# A nanobody against a Eubacteriales metallophosphoesterase

The surface this nanobody covers is built from strands and neighbouring loops, where many acidic side chains lie beside a few hydrophobic ones. It belongs to a metallophosphoesterase family protein from Eubacteriales, possibly a single domain of it.

Target sequence: MRLGVISDTHGVLRDEVIEKLKGCDYIIHAGDVGGKEIIDKLEGITKTFVVRGNNDKDQWGLTLPEYKEIEMDEVLIYFVHNKADIPKDLKEVDLVIYGHSHKFSNEKIDNIVYLNYMI

Starting nanobody: QVQLVESGGGLVQAGGSLRLSCAVSGRTSSPSSVGWFRQAPGKEREFVAGINLRKNRTYVADSAKGRFTISRDNAKNSVYLQMDSLKPEDTALYYCAAREYSKVFEYEDEEDYDYWGQGTQVTVSS

Structure prediction before any mutation:
């Protein structure tokens, strides 16, 4: 399984990012999307899951969930925009994805992988 | 095929409790997840709680957090929804649903569930 992780697009999705996401089985957008058009473009590549970021305050953005828990190929994934909103109860979660910081990080704590990633 | 039979519904006063049961049977593979959904008259069906049977991880909708608990009994092939501190707005037809393996699964998405029970009525009086 190839999982594309993106966040903080803020209304801009460059062609080079689209090209890097081609070949992913699924895409997760960890928030601060900047409009439905961004998700529509990502859905044109493959199935995309999205959570609401701090700046997703328009009518469409307010319909987005604040967090998601999804199982992909038996991997249990929790994703949310802000690291501070990660809950303490993550028993049996394999991967936590968050955005906001605009910095890559990949940490493993108590057998849970925490990923903050930008393409 | 998986068969799901709900039971334990009924009439209860506000502040009361009920335990719903979902008996899981069939000759196919065991389901990987079970969820409870509810539908009040004139409203869309909504997620209440779910359990990942492989990982024994539970999920409860925000409207039910602190009041509802989902659990399993492997010996009886059953999943339970314990409902405490019931309110009149909890009045609904409650369904259990199950999914077999899929590559991707969203616990709140009713379209990701393959099998559905016929439902059990819960009525909470004031």
């Amino acid at each position: 399984m190839r999982l594309g992780v993106i966040s903080d697009t803020h209304g801009v999705l460059r062609d080079e990012v689209i090209e890097k996401l081609k070949g992913c089985d699924y895409i997760i957008h960890a928030g601060d999307v900047g409009g439905k058009e961004i998700i529509d473009k990502l859905e044109g590549i493959t199935k995309t899951f999205v959570v609401r970021g701090n700046n997703d305050k328009d009518q469409w953005g307010l319909t987005l969930p604040e967090y998601k828990e999804i199982e992909m190929d038996e991997v249990l994934i929790y994703f949310v925009h802000n690291k501070a909103d990660i809950p303490k109860d993550l028993k049996e979660v394999d991967l936590v994805i968050y955005g906001h910081s605009h910095k890559f990080s990949n940490e493993k704590i108590d057998n849970i992988v925490y990923l903050n990633y930008m393409i | 095929q998986v068969q799901l039979v709900e039971s334990g519904g009924g009439l209860v006063q506000a502040g009361g409790s009920l335990r719903l049961s979902c008996a899981v049977s069939g000759r196919t593979s065991s389901p990987s997840s079970v969820g409870w959904f509810r539908q009040a008259p004139g409203k869309e069906r909504e997620f209440v709680a779910g359990i990942n049977l492989r990982k024994n991880r539970t999920y409860v909708a925000d409207s039910a957090k602190g009041r509802f608990t989902i659990s399993r009994d492997n010996a009886k092939n059953s999943v339970y929804l314990q409902m405490d501190s019931l309110k009149p707005e909890d009045t609904a037809l409650y369904y259990c649903a199950a999914r077999e393996y899929s590559k991707v699964f969203e616990y709140e998405d009713e379209e990701d569930y393959d099998y559905w029970g016929q439902g059990t009525q819960v009525t909470v009086s004031s």

All structures and changes in binding described here come from computation, not experiment. Residues are numbered sequentially along each chain, without an antibody numbering scheme. Substitutions are always in the binder, and each mutant is compared with the current lead, initially the starting nanobody.

## K55Y/K103Q/F105T/E106L

How do one CDR2 and three CDR3 substitutions affect binding?

Prediction: Affinity decreases, and the starting design stays. Originally, Lys55 and Glu106 form salt bridges with target Asp94 and Lys68, while residues 103 and 105 make backbone hydrogen bonds to target Asp73 and Glu71. The mutant cannot be placed reliably, but losing both charge pairs may contribute.

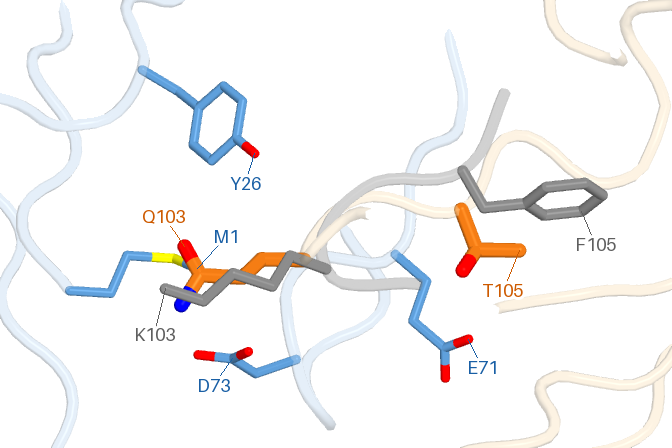
K103Q/F105T near target Tyr26, Glu71 and Asp73, with old side chains gray, new ones orange and target residues blue. Here and below, any dashes link polar atoms that lie close in one sampled model; the text follows the consensus of the predictions, so the two can differ.

## S32H/K55R/E111D

What follows from one substitution in each CDR?

Prediction: This mutant is expected to be a stronger binder and becomes the current lead. Arg55 keeps the lysine's contacts with target Asp94 and Leu76, adding a salt bridge to Glu71 and a hydrogen bond to the Glu74 backbone. Binder Arg54 loses both of those glutamates. Arginine's broad guanidinium group may suit this acidic spot, but it cannot take sole credit, even though residues 32 and 111 make no lasting contact.

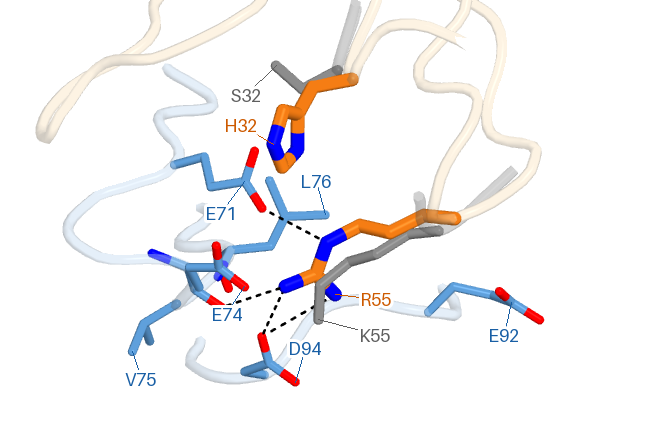
K55R/S32H with target Glu71, Glu74, Leu76 and Asp94.

## P31V/N56D/D109N/D114Q

What happens when these four CDR positions change together?

Prediction: Affinity increases, and all four substitutions carry forward into the current lead. None touches the target steadily, so direct contacts do not explain the gain. Elsewhere, Arg55 trades target Glu71 for the Glu92 backbone, Arg99 pairs with target Glu71, and Tyr101 rests against target Glu74. Altered loop shape or reduced negative charge might help.

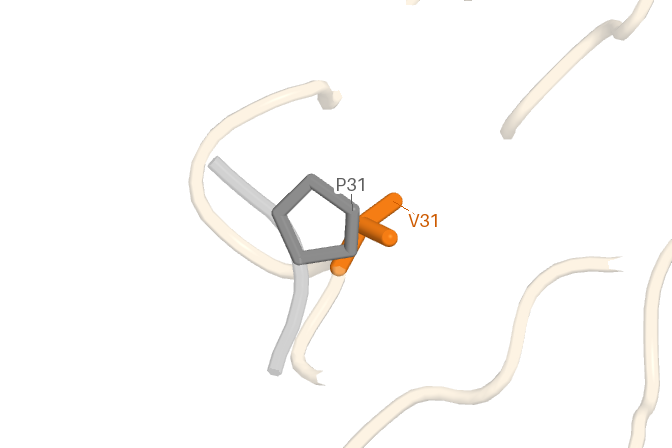
P31V, with no target residue close enough to draw.

## R55S/Y59N/F105Y

How does the binder fare with two smaller CDR2 residues and a new CDR3 tyrosine?

Prediction: Affinity decreases sharply, with no trustworthy model of the complex. Serine lacks the reach and charge that link Arg55 to target Asp94, and asparagine lacks the ring that Tyr59 lays against target Glu69. Either loss could matter, as could F105Y.

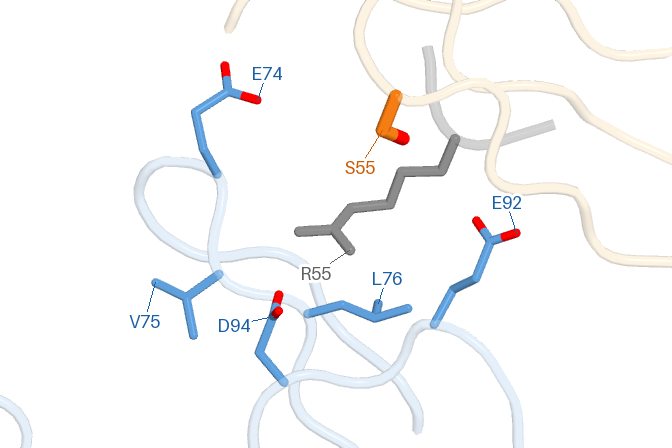
R55S with target Glu74, Leu76, Glu92 and Asp94.

## N52D/K103L/Y107R

What if CDR2 gains an acid while CDR3 moves a positive charge?

Prediction: The combination is highly damaging. Asn52 donates a hydrogen bond to target Glu71, whereas Asp52 brings a like charge close, probably causing repulsion. Leu103 meets target Phe49 and Ile70 but gives up the backbone bond to Asp73. Arg107 loses the tyrosine's contact with target Glu69 despite its complementary charge.

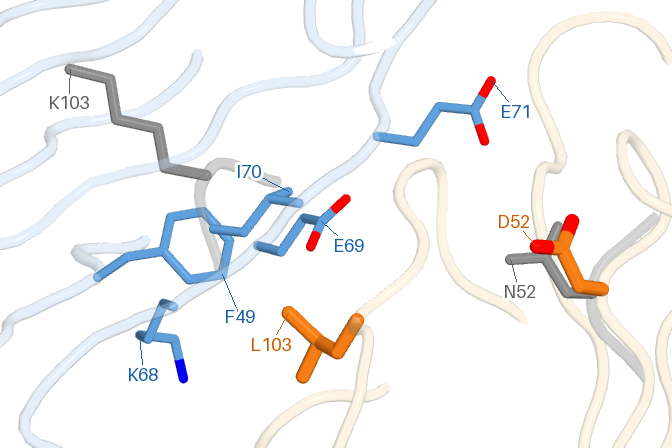
K103L/N52D near target Phe49, Ile70 and Glu71, with the old binder laid onto the new pose.

## H32S/R55K/D56G/N109D

What comes of restoring three starting residues and placing glycine in CDR2?

Prediction: A much weaker binder is expected. Lys55 still reaches target Glu74, Leu76 and Asp94 but loses the hydrogen bond to the Glu92 backbone. Tyr59 also loses its hydrogen bond to target Glu69. The other substituted positions have no stable contacts, so the size of the drop is hard to explain.

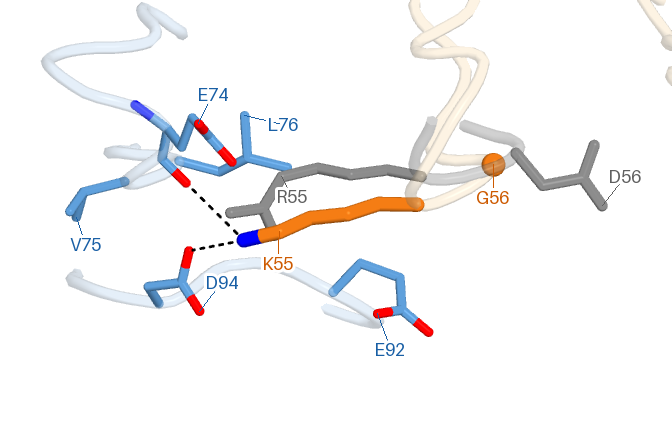
R55K/D56G with target Glu74, Leu76, Glu92 and Asp94.

## R57I/Y59K/Y101H/E106Y

How do two substitutions each in CDR2 and CDR3 play out?

Prediction: Affinity falls steeply. Ile57 touches target Leu76 and Glu92 but cannot reproduce arginine's salt bridge to Glu69 or hydrogen bond to the Lys91 backbone. Lys59 now pairs with target Glu69, and His101 stays against target Glu74. Tyr106 retains contact with target Phe49 and Ile70 but loses the Lys68 salt bridge. The new pairings apparently fail to compensate.

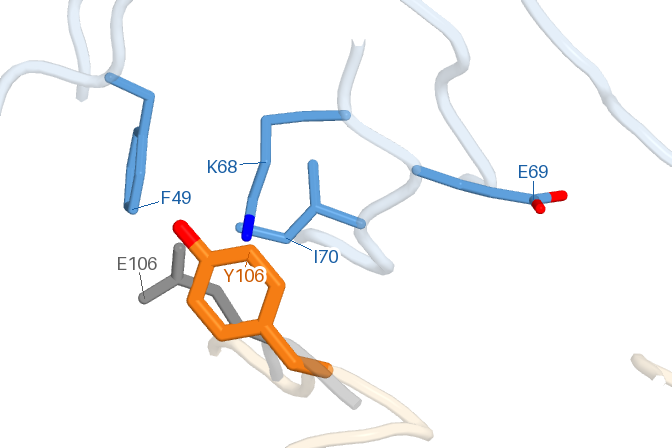
E106Y with target Phe49, Lys68 and Ile70.

## N52S/Y59M/Y107L

What is the effect of shortening an asparagine and replacing two tyrosines?

Prediction: The mutant binds far more weakly in the model. Ser52 only grazes target Glu71, where asparagine makes a hydrogen bond. Met59 still lies against target Glu69 but loses its hydrogen bond, and Leu107 no longer holds that residue. Aromatic rings may cover this glutamate better than aliphatic chains do.

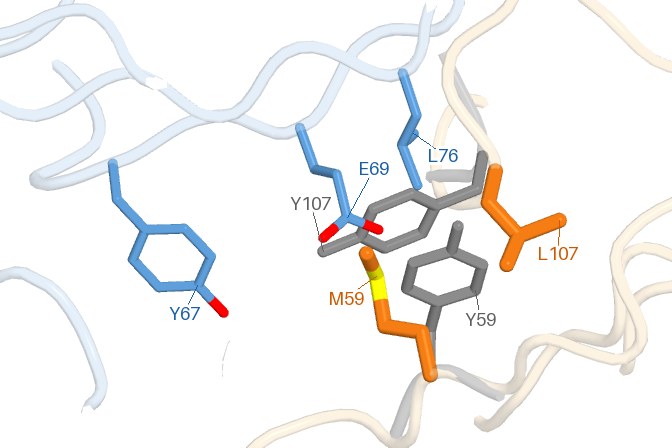
Y59M/Y107L with target Tyr67, Glu69 and Leu76.

## V31P/R55K/N109D/D111E

What happens when these four positions return to their starting residues?

Prediction: Affinity decreases greatly. Lys55 again keeps the bridge to target Asp94 without bonding to the Glu92 backbone. Binder Arg57 leaves target Leu76, and Arg99 loses target Glu71. The other three substitutions make no persistent contact, so any effect of theirs is presumably indirect.

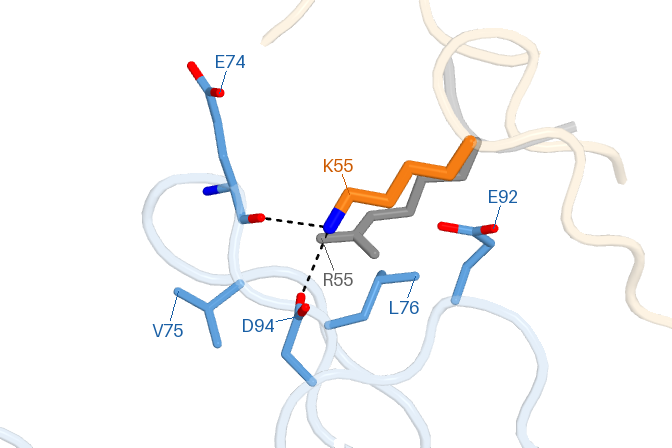
R55K with target Glu74, Leu76, Glu92 and Asp94.

## R57D/V104Y/E108W

How does a charge reversal combine with two larger aromatics?

Prediction: These substitutions are severely damaging, leaving the binding geometry uncertain. Aspartate could repel target Glu69, the partner of Arg57. Tyrosine may crowd the spot where Val104 meets target Tyr26 and Phe49, and tryptophan cannot replace the salt bridge from Glu108 to target Lys68.

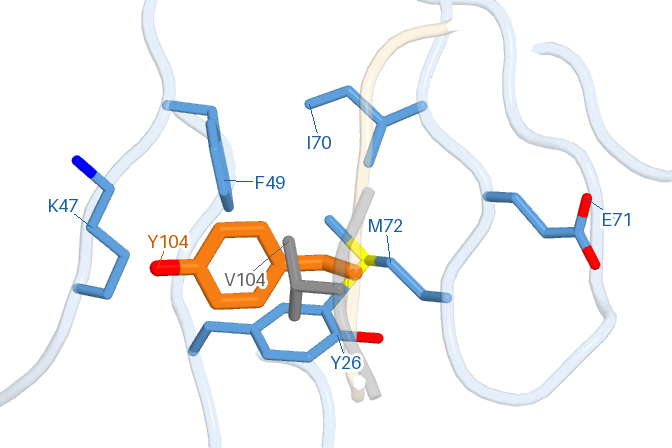
V104Y with target Tyr26, Phe49, Ile70 and Met72.

## Y59F/F105Y/Y107L/E108P

What if one ring loses a hydroxyl and another gains one, alongside a new leucine and proline?

Prediction: A large decrease in affinity follows, and no dependable pose emerges. Phenylalanine lacks the hydroxyl that Tyr59 can offer target Glu69, and leucine removes the other ring touching that residue. Proline removes the acid that pairs with target Lys68 and may distort CDR3.

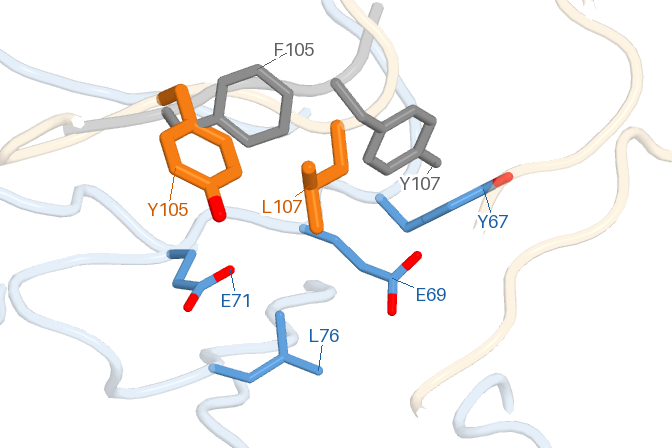
F105Y/Y107L with target Tyr67, Glu69 and Glu71.

## R55E/Y59H/V104T

How do glutamate and histidine in CDR2 fare with threonine in CDR3?

Prediction: This is expected to be a far weaker binder, with no settled placement. Glu55 would face target Asp94 with a like charge, histidine shortens the reach toward target Glu69, and threonine brings a hydroxyl to the valine's hydrophobic site. Their separate effects are unknown.

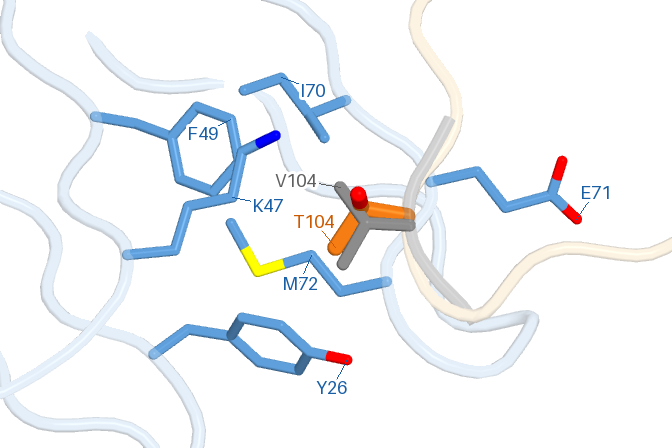
V104T with target Tyr26, Phe49, Ile70 and Met72.

## N52Y/Y59T/Y101N/F105Y

What results from removing two tyrosines and adding two elsewhere?

Prediction: Affinity drops heavily, and the complex cannot be modelled with confidence. Tyrosine may be too bulky where Asn52 bonds to target Glu71, while the rings against target Glu69 and Glu74 are gone. Phe105 binds through its backbone, so any effect of F105Y is harder to explain.

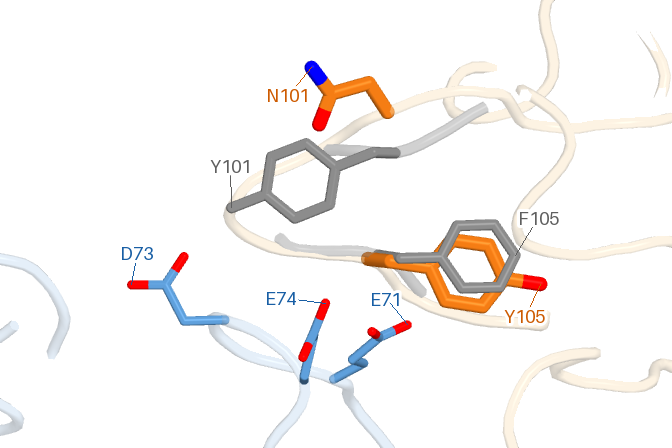
F105Y/Y101N with target Glu71, Asp73 and Glu74.

## R55K/E100G/S102T

How does lysine at position 55 behave alongside two CDR3 substitutions?

Prediction: The set is tolerated, with affinity about the same, and the current lead stays. Lys55 retains target Glu74, Leu76 and Asp94, while Arg57 trades target Leu76 for Asp89. Residues 100 and 102 make no regular contact. Lysine can apparently serve here, so the earlier R55K losses may depend on accompanying substitutions, such as their shared N109D.

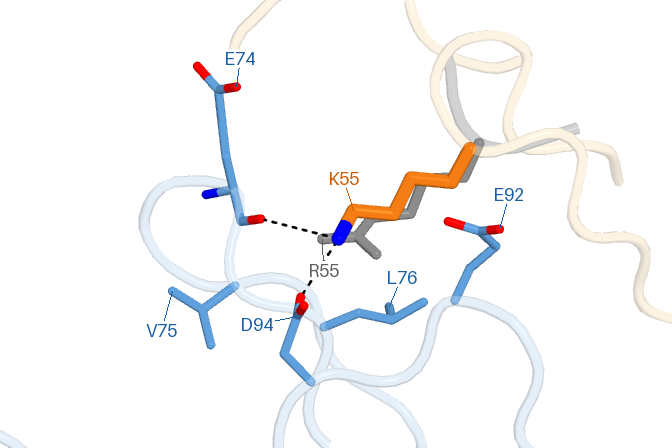
R55K with target Glu74, Leu76, Glu92 and Asp94.

## R99S/F105D/E106Y/Y107A

What happens when all four substitutions fall in CDR3?

Prediction: Affinity decreases markedly, and the mutant's position is unresolved. The substitutions remove the side chains that form salt bridges with target Glu71 and Lys68, along with a ring against Glu69. Asp105 may also add repulsion near target Glu71.

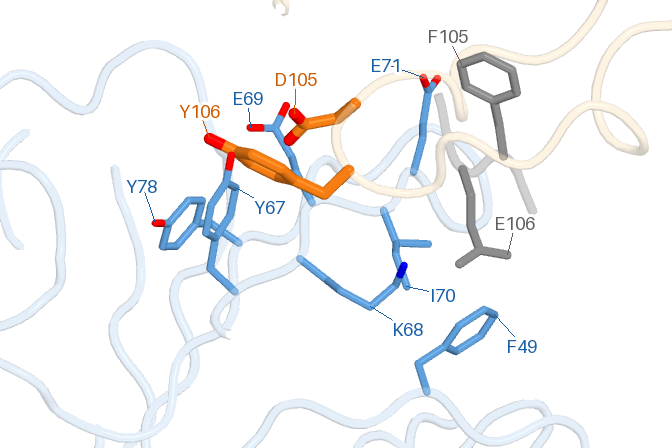
E106Y/F105D near target Lys68, Glu69 and Glu71, with the mutant laid onto the earlier design's pose.

## What the target wants from a binder

The best design carries P31V/S32H/K55R/N56D/D109N/E111D/D114Q. It is predicted to bind far more strongly than the start, with moderate confidence in the modelled interface.

Final nanobody: QVQLVESGGGLVQAGGSLRLSCAVSGRTSSVHSVGWFRQAPGKEREFVAGINLRRDRTYVADSAKGRFTISRDNAKNSVYLQMDSLKPEDTALYYCAAREYSKVFEYENEDDYQYWGQGTQVTVSS

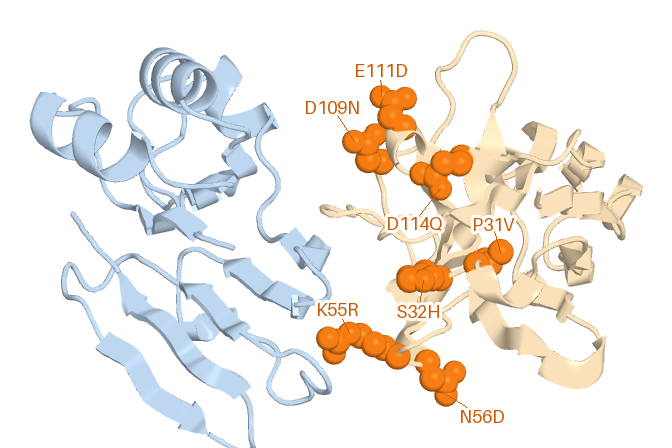
The final complex, with the target pale blue, the binder pale orange and side chains that differ from the start as orange spheres.

The predictions favor positive side chains facing the target's acids: arginine, or in some settings lysine, at binder position 55 for Asp94, Arg57 for Glu69, and Arg99 for Glu71. They also favor neutral Asn52 donating a hydrogen bond to target Glu71, Tyr59 and Tyr107 covering target Glu69, and Tyr101 against target Glu74.

In CDR3, the favored arrangement keeps backbone bonds from Lys103 and Phe105 to target Asp73 and Glu71. Compact, hydrophobic Val104 sits against target Tyr26 and Phe49, while Glu106 and Glu108 pair with target Lys68.

The models argue against acids at binder positions 52, 55 and 57, against replacing Tyr59, Phe105 or Tyr107, and for caution in reverting loop residues outside the interface. Because every mutant combines substitutions, these preferences remain inferences.